# A helical minibinder against a DUF4830 domain-containing protein

The starting design is a 68-residue minibinder that lays its second and third helices, and the loop between them, against a DUF4830 domain-containing protein from Bacillales. All structures and binding outcomes described here are computed, not measured.

Target sequence: MKGYFFLFLTISLILAGCSSDVKKEIAKKHEEYLSSSGWHVESKTSDEIKTINYYPESLESLKIAGLDLEPYQGKEVKIITYLLKEGQTNGDKMSASIYEMDNEIIGGHGILENWSPGLFSLEDRKRLIEEGITQP

Starting binder sequence: SKEEDLETLEKIKKLIDEKEEKYKKDEKKMRVVLFHEKRYSIFKSKFKSGKPIFRSLMKRFLEVLESN

The two are predicted to dock like this:
């Protein structure tokens, strides 16, 4: 057990170097994806791997937010959530979740802190500004 | 405007009623209809109480209903 611990630490140091380069490229890809709709990353807040297994009503809620996950039922995806630089007019936060399968972005949606319903389409920035929800 | 929001809510309710009749024997689709009814009720309550309506979400909701 101790030998595997030292070997694991050695491998982790090497992988941390390679992992840093991969993380930089992944972060750039996500920043470009979000910036294409006018959103800018402040920081990463969570990162998880999940097998898609949503009830029909949850799938519909995501579909209304611009993300159709029905084709991905039963499949493993990676979900990365970012705090956005853009905020709500009242100072509340805005976030975005990006969904990946096989290292390809399959879509995403926004999250409005303290709203119900609070999921939004990343394509709605202009309308959110016009409605006085999102700062310009 | 309040008039545009009311028109949108009325279109949403009409489409939900149509889907309710169309899918009343389809359990999976009927669960989605019931979700739509719940979401409609939230927007209607905010409209009646004078609380802010999230118009972008409401318009996206209508678009999804129309795309079926």
């Amino acid at each position: 057990m101790k030998g595997y611990f030292f070997l694991f630490l050695t491998i982790s140091l090497i992988l941390a170097g390679c992992s840093s380069d991969v993380k930089k490229e992944i972060a750039k890809k996500h920043e470009e994806y979000l910036s294409s709709s006018g959103w800018h990353v402040e920081s990463k807040t969570s990162d998880e791997i999940k097998t898609i297994n949503y009830y029909p009503e949850s799938l519909e809620s995501l579909k209304i937010a611009g993300l159709d996950l029905e084709p991905y039922q039963g499949k493993e995806v990676k979900i990365i959530t970012y705090l956005l630089k853009e905020g709500q007019t009242n100072g509340d936060k805005m976030s975005a979740s990006i969904y990946e399968m096989d290292n390809e972005i399959i879509g995403g949606h926004g999250i409005l802190e303290n709203w119900s319903p609070g999921l939004f389409s990343l394509e709605d920035r202009k309308r959110l500004i016009e409605e006085g929800i999102t700062q310009p | 405007s309040k008039e545009e929001d009311l028109e949108t809510l009325e279109k949403i309710k009409k489409l939900i009623d149509e889907k309710e009749e169309k899918y009343k024997k389809d359990e999976k689709k009927m669960r989605v209809v019931l979700f739509h009814e719940k979401r409609y009720s939230i927007f209607k309550s905010k409209f009646k109480s004078g609380k802010p309506i999230f118009r972008s979400l409401m318009k996206r909701f209508l678009e999804v209903l129309e795309s079926n």

Binder helix 2 follows the target helix bearing P56, E57, E60, S61 and I64, then reaches the target loop at S116 and P117. Binder F54, in the connecting loop, rests among the target's hydrophobic L112, W115, F120, L128 and I133. Helix 3 runs from target E131, R127 and D124 back to I64. Each variant mutates the best binder so far, called the incumbent, and is compared with it.

## The faces of helices 2 and 3

The F35L+R55V variant is predicted to bind less strongly than the incumbent, here the starting design. Binder F35 lies against target E57, E60 and S61, while R55 touches target E131 and hydrogen-bonds to it through the backbone. The variant has no reliable pose; the smaller side chains may cover less surface, but their effects cannot be separated.

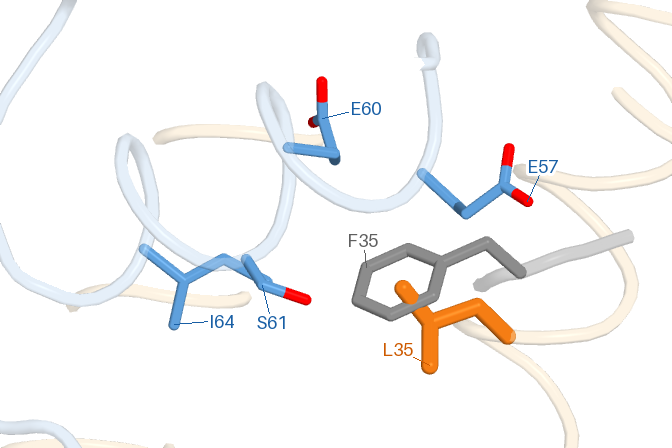
F35L near target E57, E60, S61 and I64, with the old side chain gray, the new one orange and target residues blue. Only one of the repeated predictions is pictured each time, with dashes for its possible hydrogen bonds; the text follows the consensus of the predictions, so the two can differ.

R31I+R39I is predicted to harm binding. Binder R31 forms a salt bridge with target E57, and R39 leans on target I64 and P117. Isoleucine cannot form that bridge, a possible reason the variant finds no convincing placement, though either mutation could be responsible.

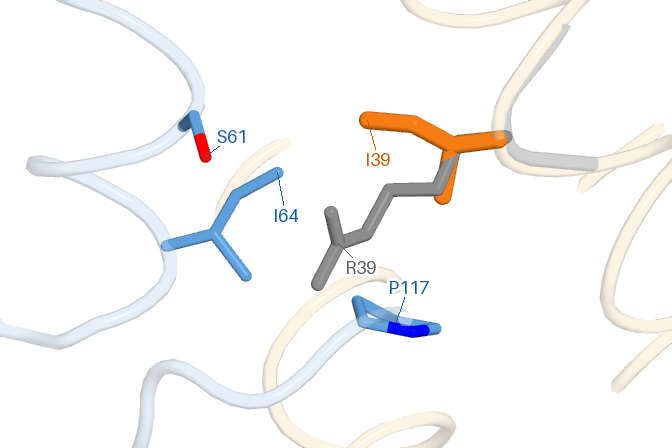
R39I, overlaid on the earlier pose, with target S61, I64 and P117.

Swapping in R31Q+V64K is expected to leave a weaker binder. Glutamine removes the charge facing target E57, and lysine puts a charge where binder V64 meets target I64. Both are plausible costs, but the modelled complex is too uncertain to show new contacts.

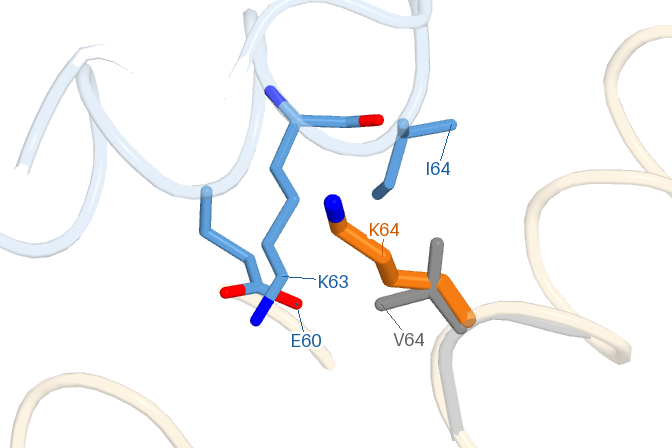
V64K, overlaid on the earlier pose, with target E60, K63 and I64.

For R60E, the prediction is unfavorable, with no dependable pose. Binder R60 lies along target I64, hydrogen-bonds to S121 and forms a salt bridge with D124. Although the target's own R127 is nearby, reversing the charge probably trades that bridge for repulsion from D124.

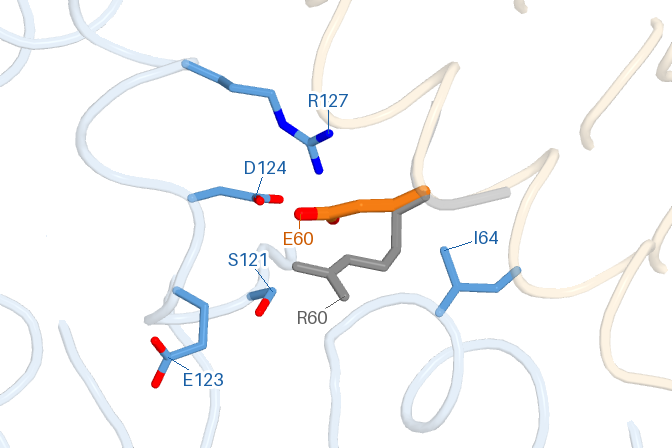
R60E, overlaid on the earlier pose, with target I64, S121, E123, D124 and R127.

## The patch around target I64 and its polar borders

E7K+R39L wins on predicted affinity by a wide margin and becomes the incumbent. Binder position 7, in helix 1, makes no lasting target contact with either residue. L39 only grazes target I64 and P117, against which arginine packed. Elsewhere, binder F54 gains contact with target G118 and L119, and R55 stops packing on target E131. Removing a charge beside a hydrophobic patch may help, but neither mutation is tested alone.

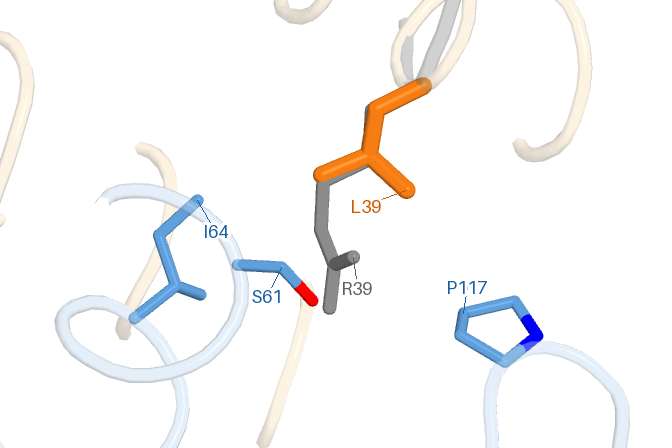
R39L with target S61, I64 and P117.

With S56R present, the binder's modelled hold loosens sharply. Binder S56, near the start of helix 3, touches target R127 and hydrogen-bonds to E131 through both side chain and backbone. No clear pose emerges for arginine, which may be too bulky here or repelled by target R127.

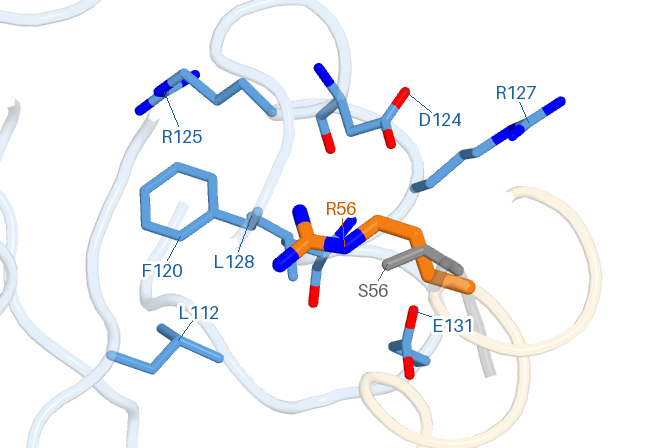
S56R, overlaid on the earlier pose, with target L112, F120, D124, R125, R127, L128 and E131.

The R31W variant loses much of the incumbent's predicted strength. Binder R31 now rests on target Y55 and P56 besides pairing with E57. Tryptophan yields no trustworthy pose, suggesting that an aromatic ring cannot replace this flexible, charged side chain.

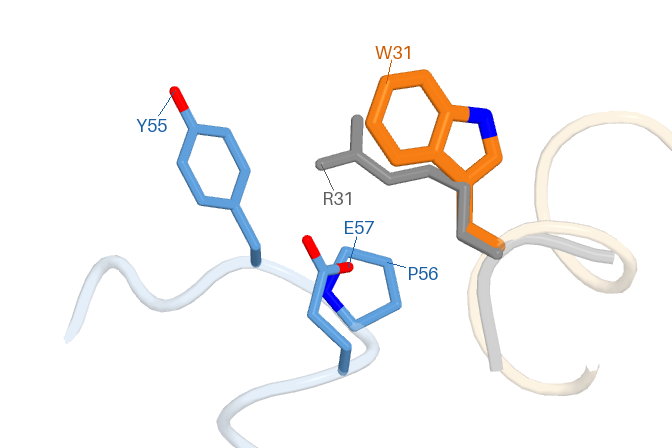
R31W, overlaid on the earlier pose, with target Y55, P56 and E57.

R31K+L57Q is computed to be detrimental to binding. Binder K31 keeps the positive charge but scarcely reaches target E57, and no longer packs on Y55 or P56. Binder Q57 retains leucine's contact with target P117 but loses I64. Arginine's reach and leucine's hydrophobicity may both matter.

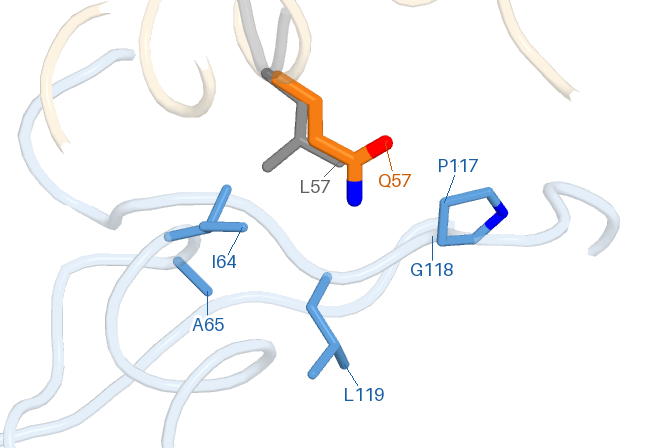
L57Q with target I64, A65, P117, G118 and L119.

Introducing R31D+R60K is expected to give a far weaker binder, and its placement is uncertain. Aspartate sets a negative charge opposite target E57, while lysine lacks the guanidinium group with which binder R60 engages target S121 and D124. The loss cannot be assigned to either alone.

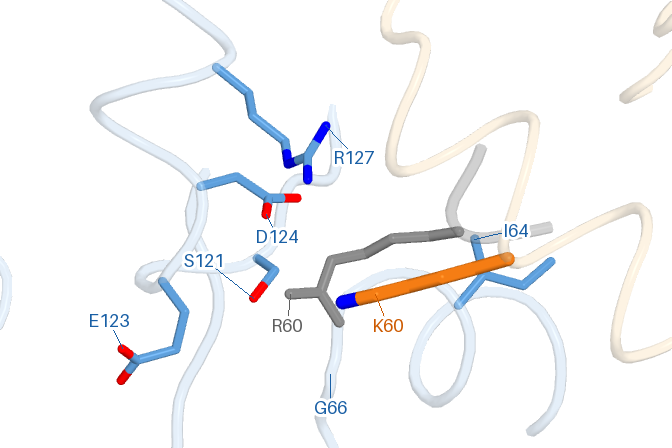
R60K with target I64, G66, S121, E123, D124 and R127.

The prediction for H36N+F61Y is strongly unfavorable. Binder H36 packs against and hydrogen-bonds to target E60, and F61 contacts target I64. Asparagine may fall short of E60, or tyrosine's hydroxyl may fit poorly; without a reliable pose, both remain conjecture.

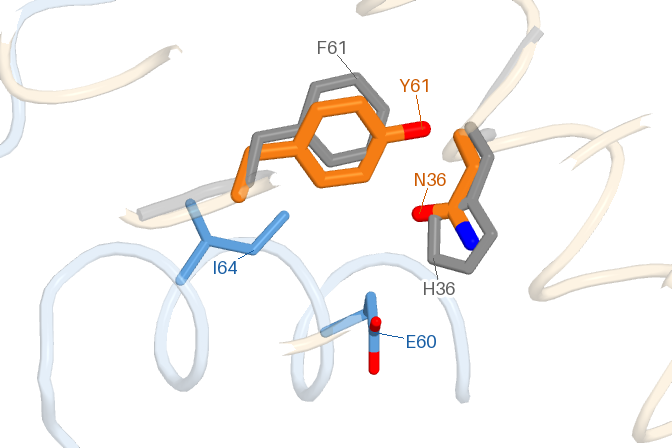
H36N+F61Y, overlaid on the earlier pose, with target E60 and I64.

## The connecting loop and the periphery

F54N beats the incumbent on predicted affinity and is carried forward. Binder F54 touches target L112, W115, G118, L119, F120, L128 and I133, whereas N54 packs only on W115. Binder R31 also loses contact with target P56. These losses do not explain the gain, although asparagine may suit the loop's conformation.

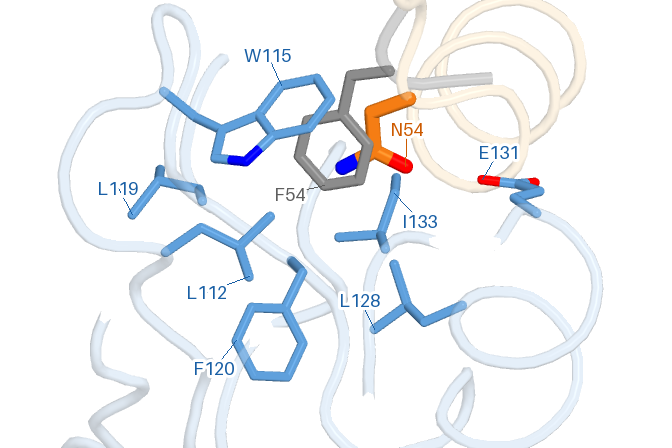
F54N with target L112, W115, L119, F120, L128, E131 and I133.

Once F43T+N54V is present, the predicted grip slackens greatly. Binder F43 brushes target P117, but T43 makes no stable contact, and binder L57 also loses P117. V54 keeps target W115 and adds I133. That extra hydrophobic contact does not rescue the pair, perhaps because P117 is left less covered.

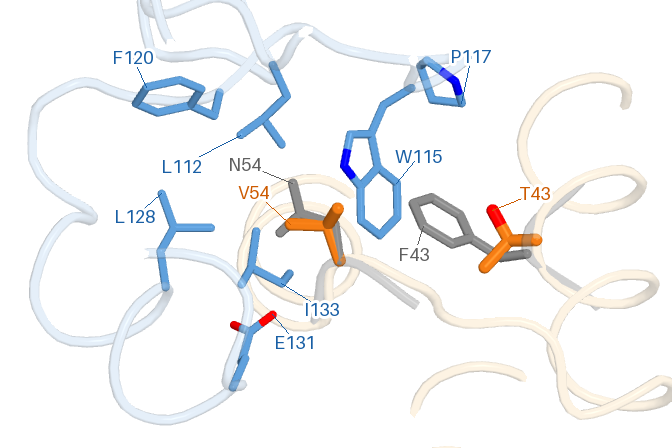
F43T+N54V with target L112, W115, P117, F120, L128, E131 and I133.

The L6E variant roughly keeps the incumbent's predicted strength and is not adopted. Neither residue at this helix 1 position maintains contact with the target, which probably explains the tolerance.

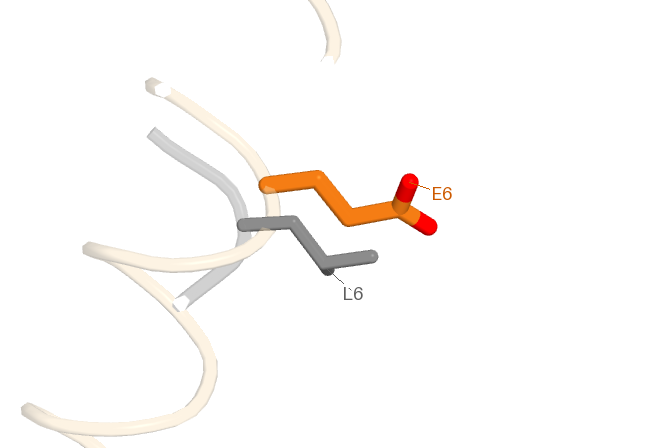
L6E, with no target residue close enough to be drawn.

V64Q is predicted to be very harmful to binding, leaving no well-defined pose. Binder V64 makes a nonpolar contact with target I64. Together with the earlier lysine variant, this suggests that a long, polar side chain is ill suited here.

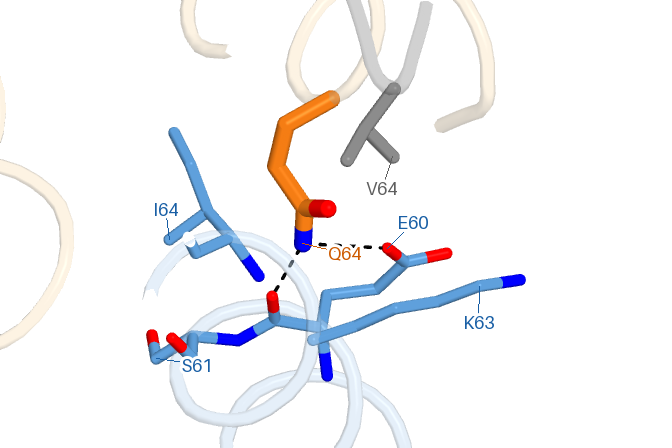
V64Q with target E60, S61, K63 and I64.

## The C-terminus and the helical contacts

Swapping in I42T+N68Q is expected to make a stronger binder, and the variant becomes the incumbent. Binder T42 in helix 2, like isoleucine before it, only skims target S116 and P117. At the C-terminus, N68 hydrogen-bonds to target K63, whereas the longer Q68 bonds to E60. The new partner may help, but the mutations are not tested separately.

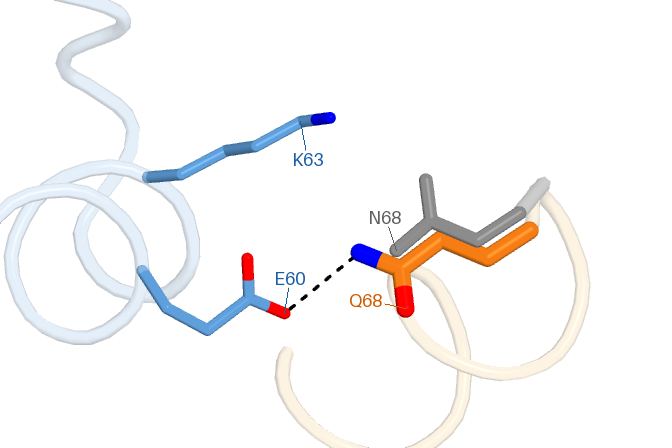
N68Q with target E60 and K63.

K28L+F35N is computed to be highly unfavorable. Binder K28 packs on target P56, which L28 hardly reaches. Binder N35 keeps target E57 and hydrogen-bonds to S61, but loses the ring's packing on E60 and S61. The new bond apparently cannot offset the combined loss of packing.

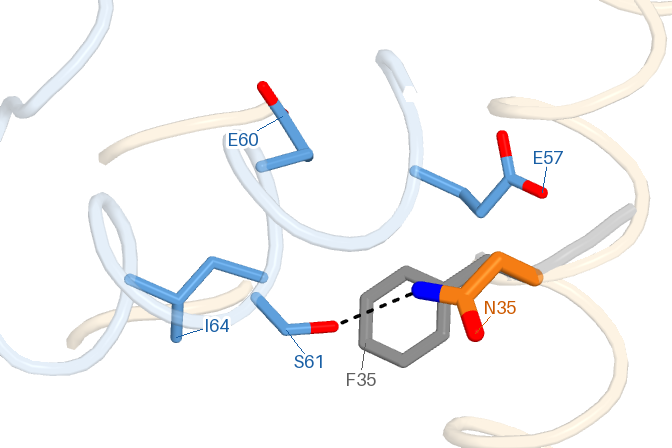
F35N with target E57, E60, S61 and I64.

L39A+S56N loses heavily on predicted affinity and has no credible pose. In this incumbent, binder L39 packs on target P117, while S56 touches target L128 and hydrogen-bonds to D124 and, through its backbone, E131. Alanine may leave a gap, and asparagine may crowd the serine's site.

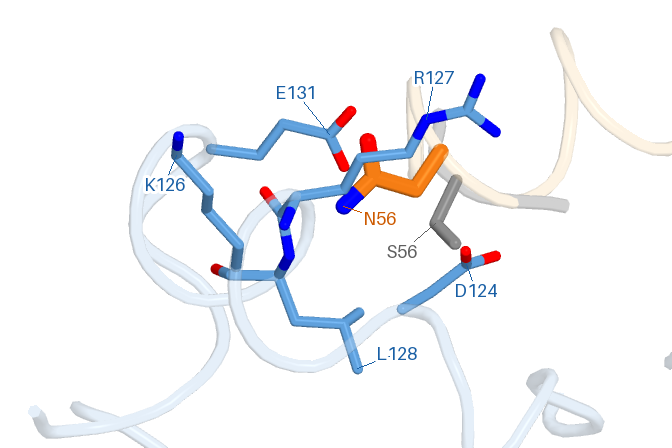
S56N, overlaid on the earlier pose, with target D124, K126, R127, L128 and E131.

## What the target asks of a binder

The best design overall carries E7K, R39L, I42T, F54N and N68Q. It has a confidently modelled interface and is predicted to bind far better than the starting design.

Final binder sequence: SKEEDLKTLEKIKKLIDEKEEKYKKDEKKMRVVLFHEKLYSTFKSKFKSGKPINRSLMKRFLEVLESQ

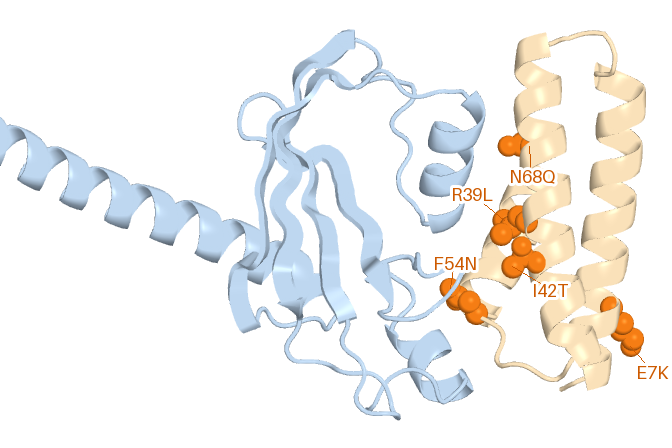
The final complex, with the target pale blue, the binder pale orange and side chains that differ from the start as orange spheres.

The predictions favor a nonpolar center, with binder L39, F43 and L57 on target P117, and L57, F61 and V64 on target I64. Around it they favor arginine at binder positions 31 and 60, paired with target E57 and D124, and a small hydrogen-bonding serine at 56. At binder position 54 they prefer asparagine to phenylalanine; in the final model it touches target W115 and hydrogen-bonds to the backbone of P117 and L119.

Support is less direct for keeping binder K28 on target P56, the F35 ring along the target helix, and H36 and Q68 bonded to target E60, since these positions change only in pairs, as do 39, 43, 57 and 61. The predictions argue against bulk at binder position 56, long polar residues at 64, an acid at 60 and replacement of R31. They also caution against judging a residue by how much hydrophobic surface it touches.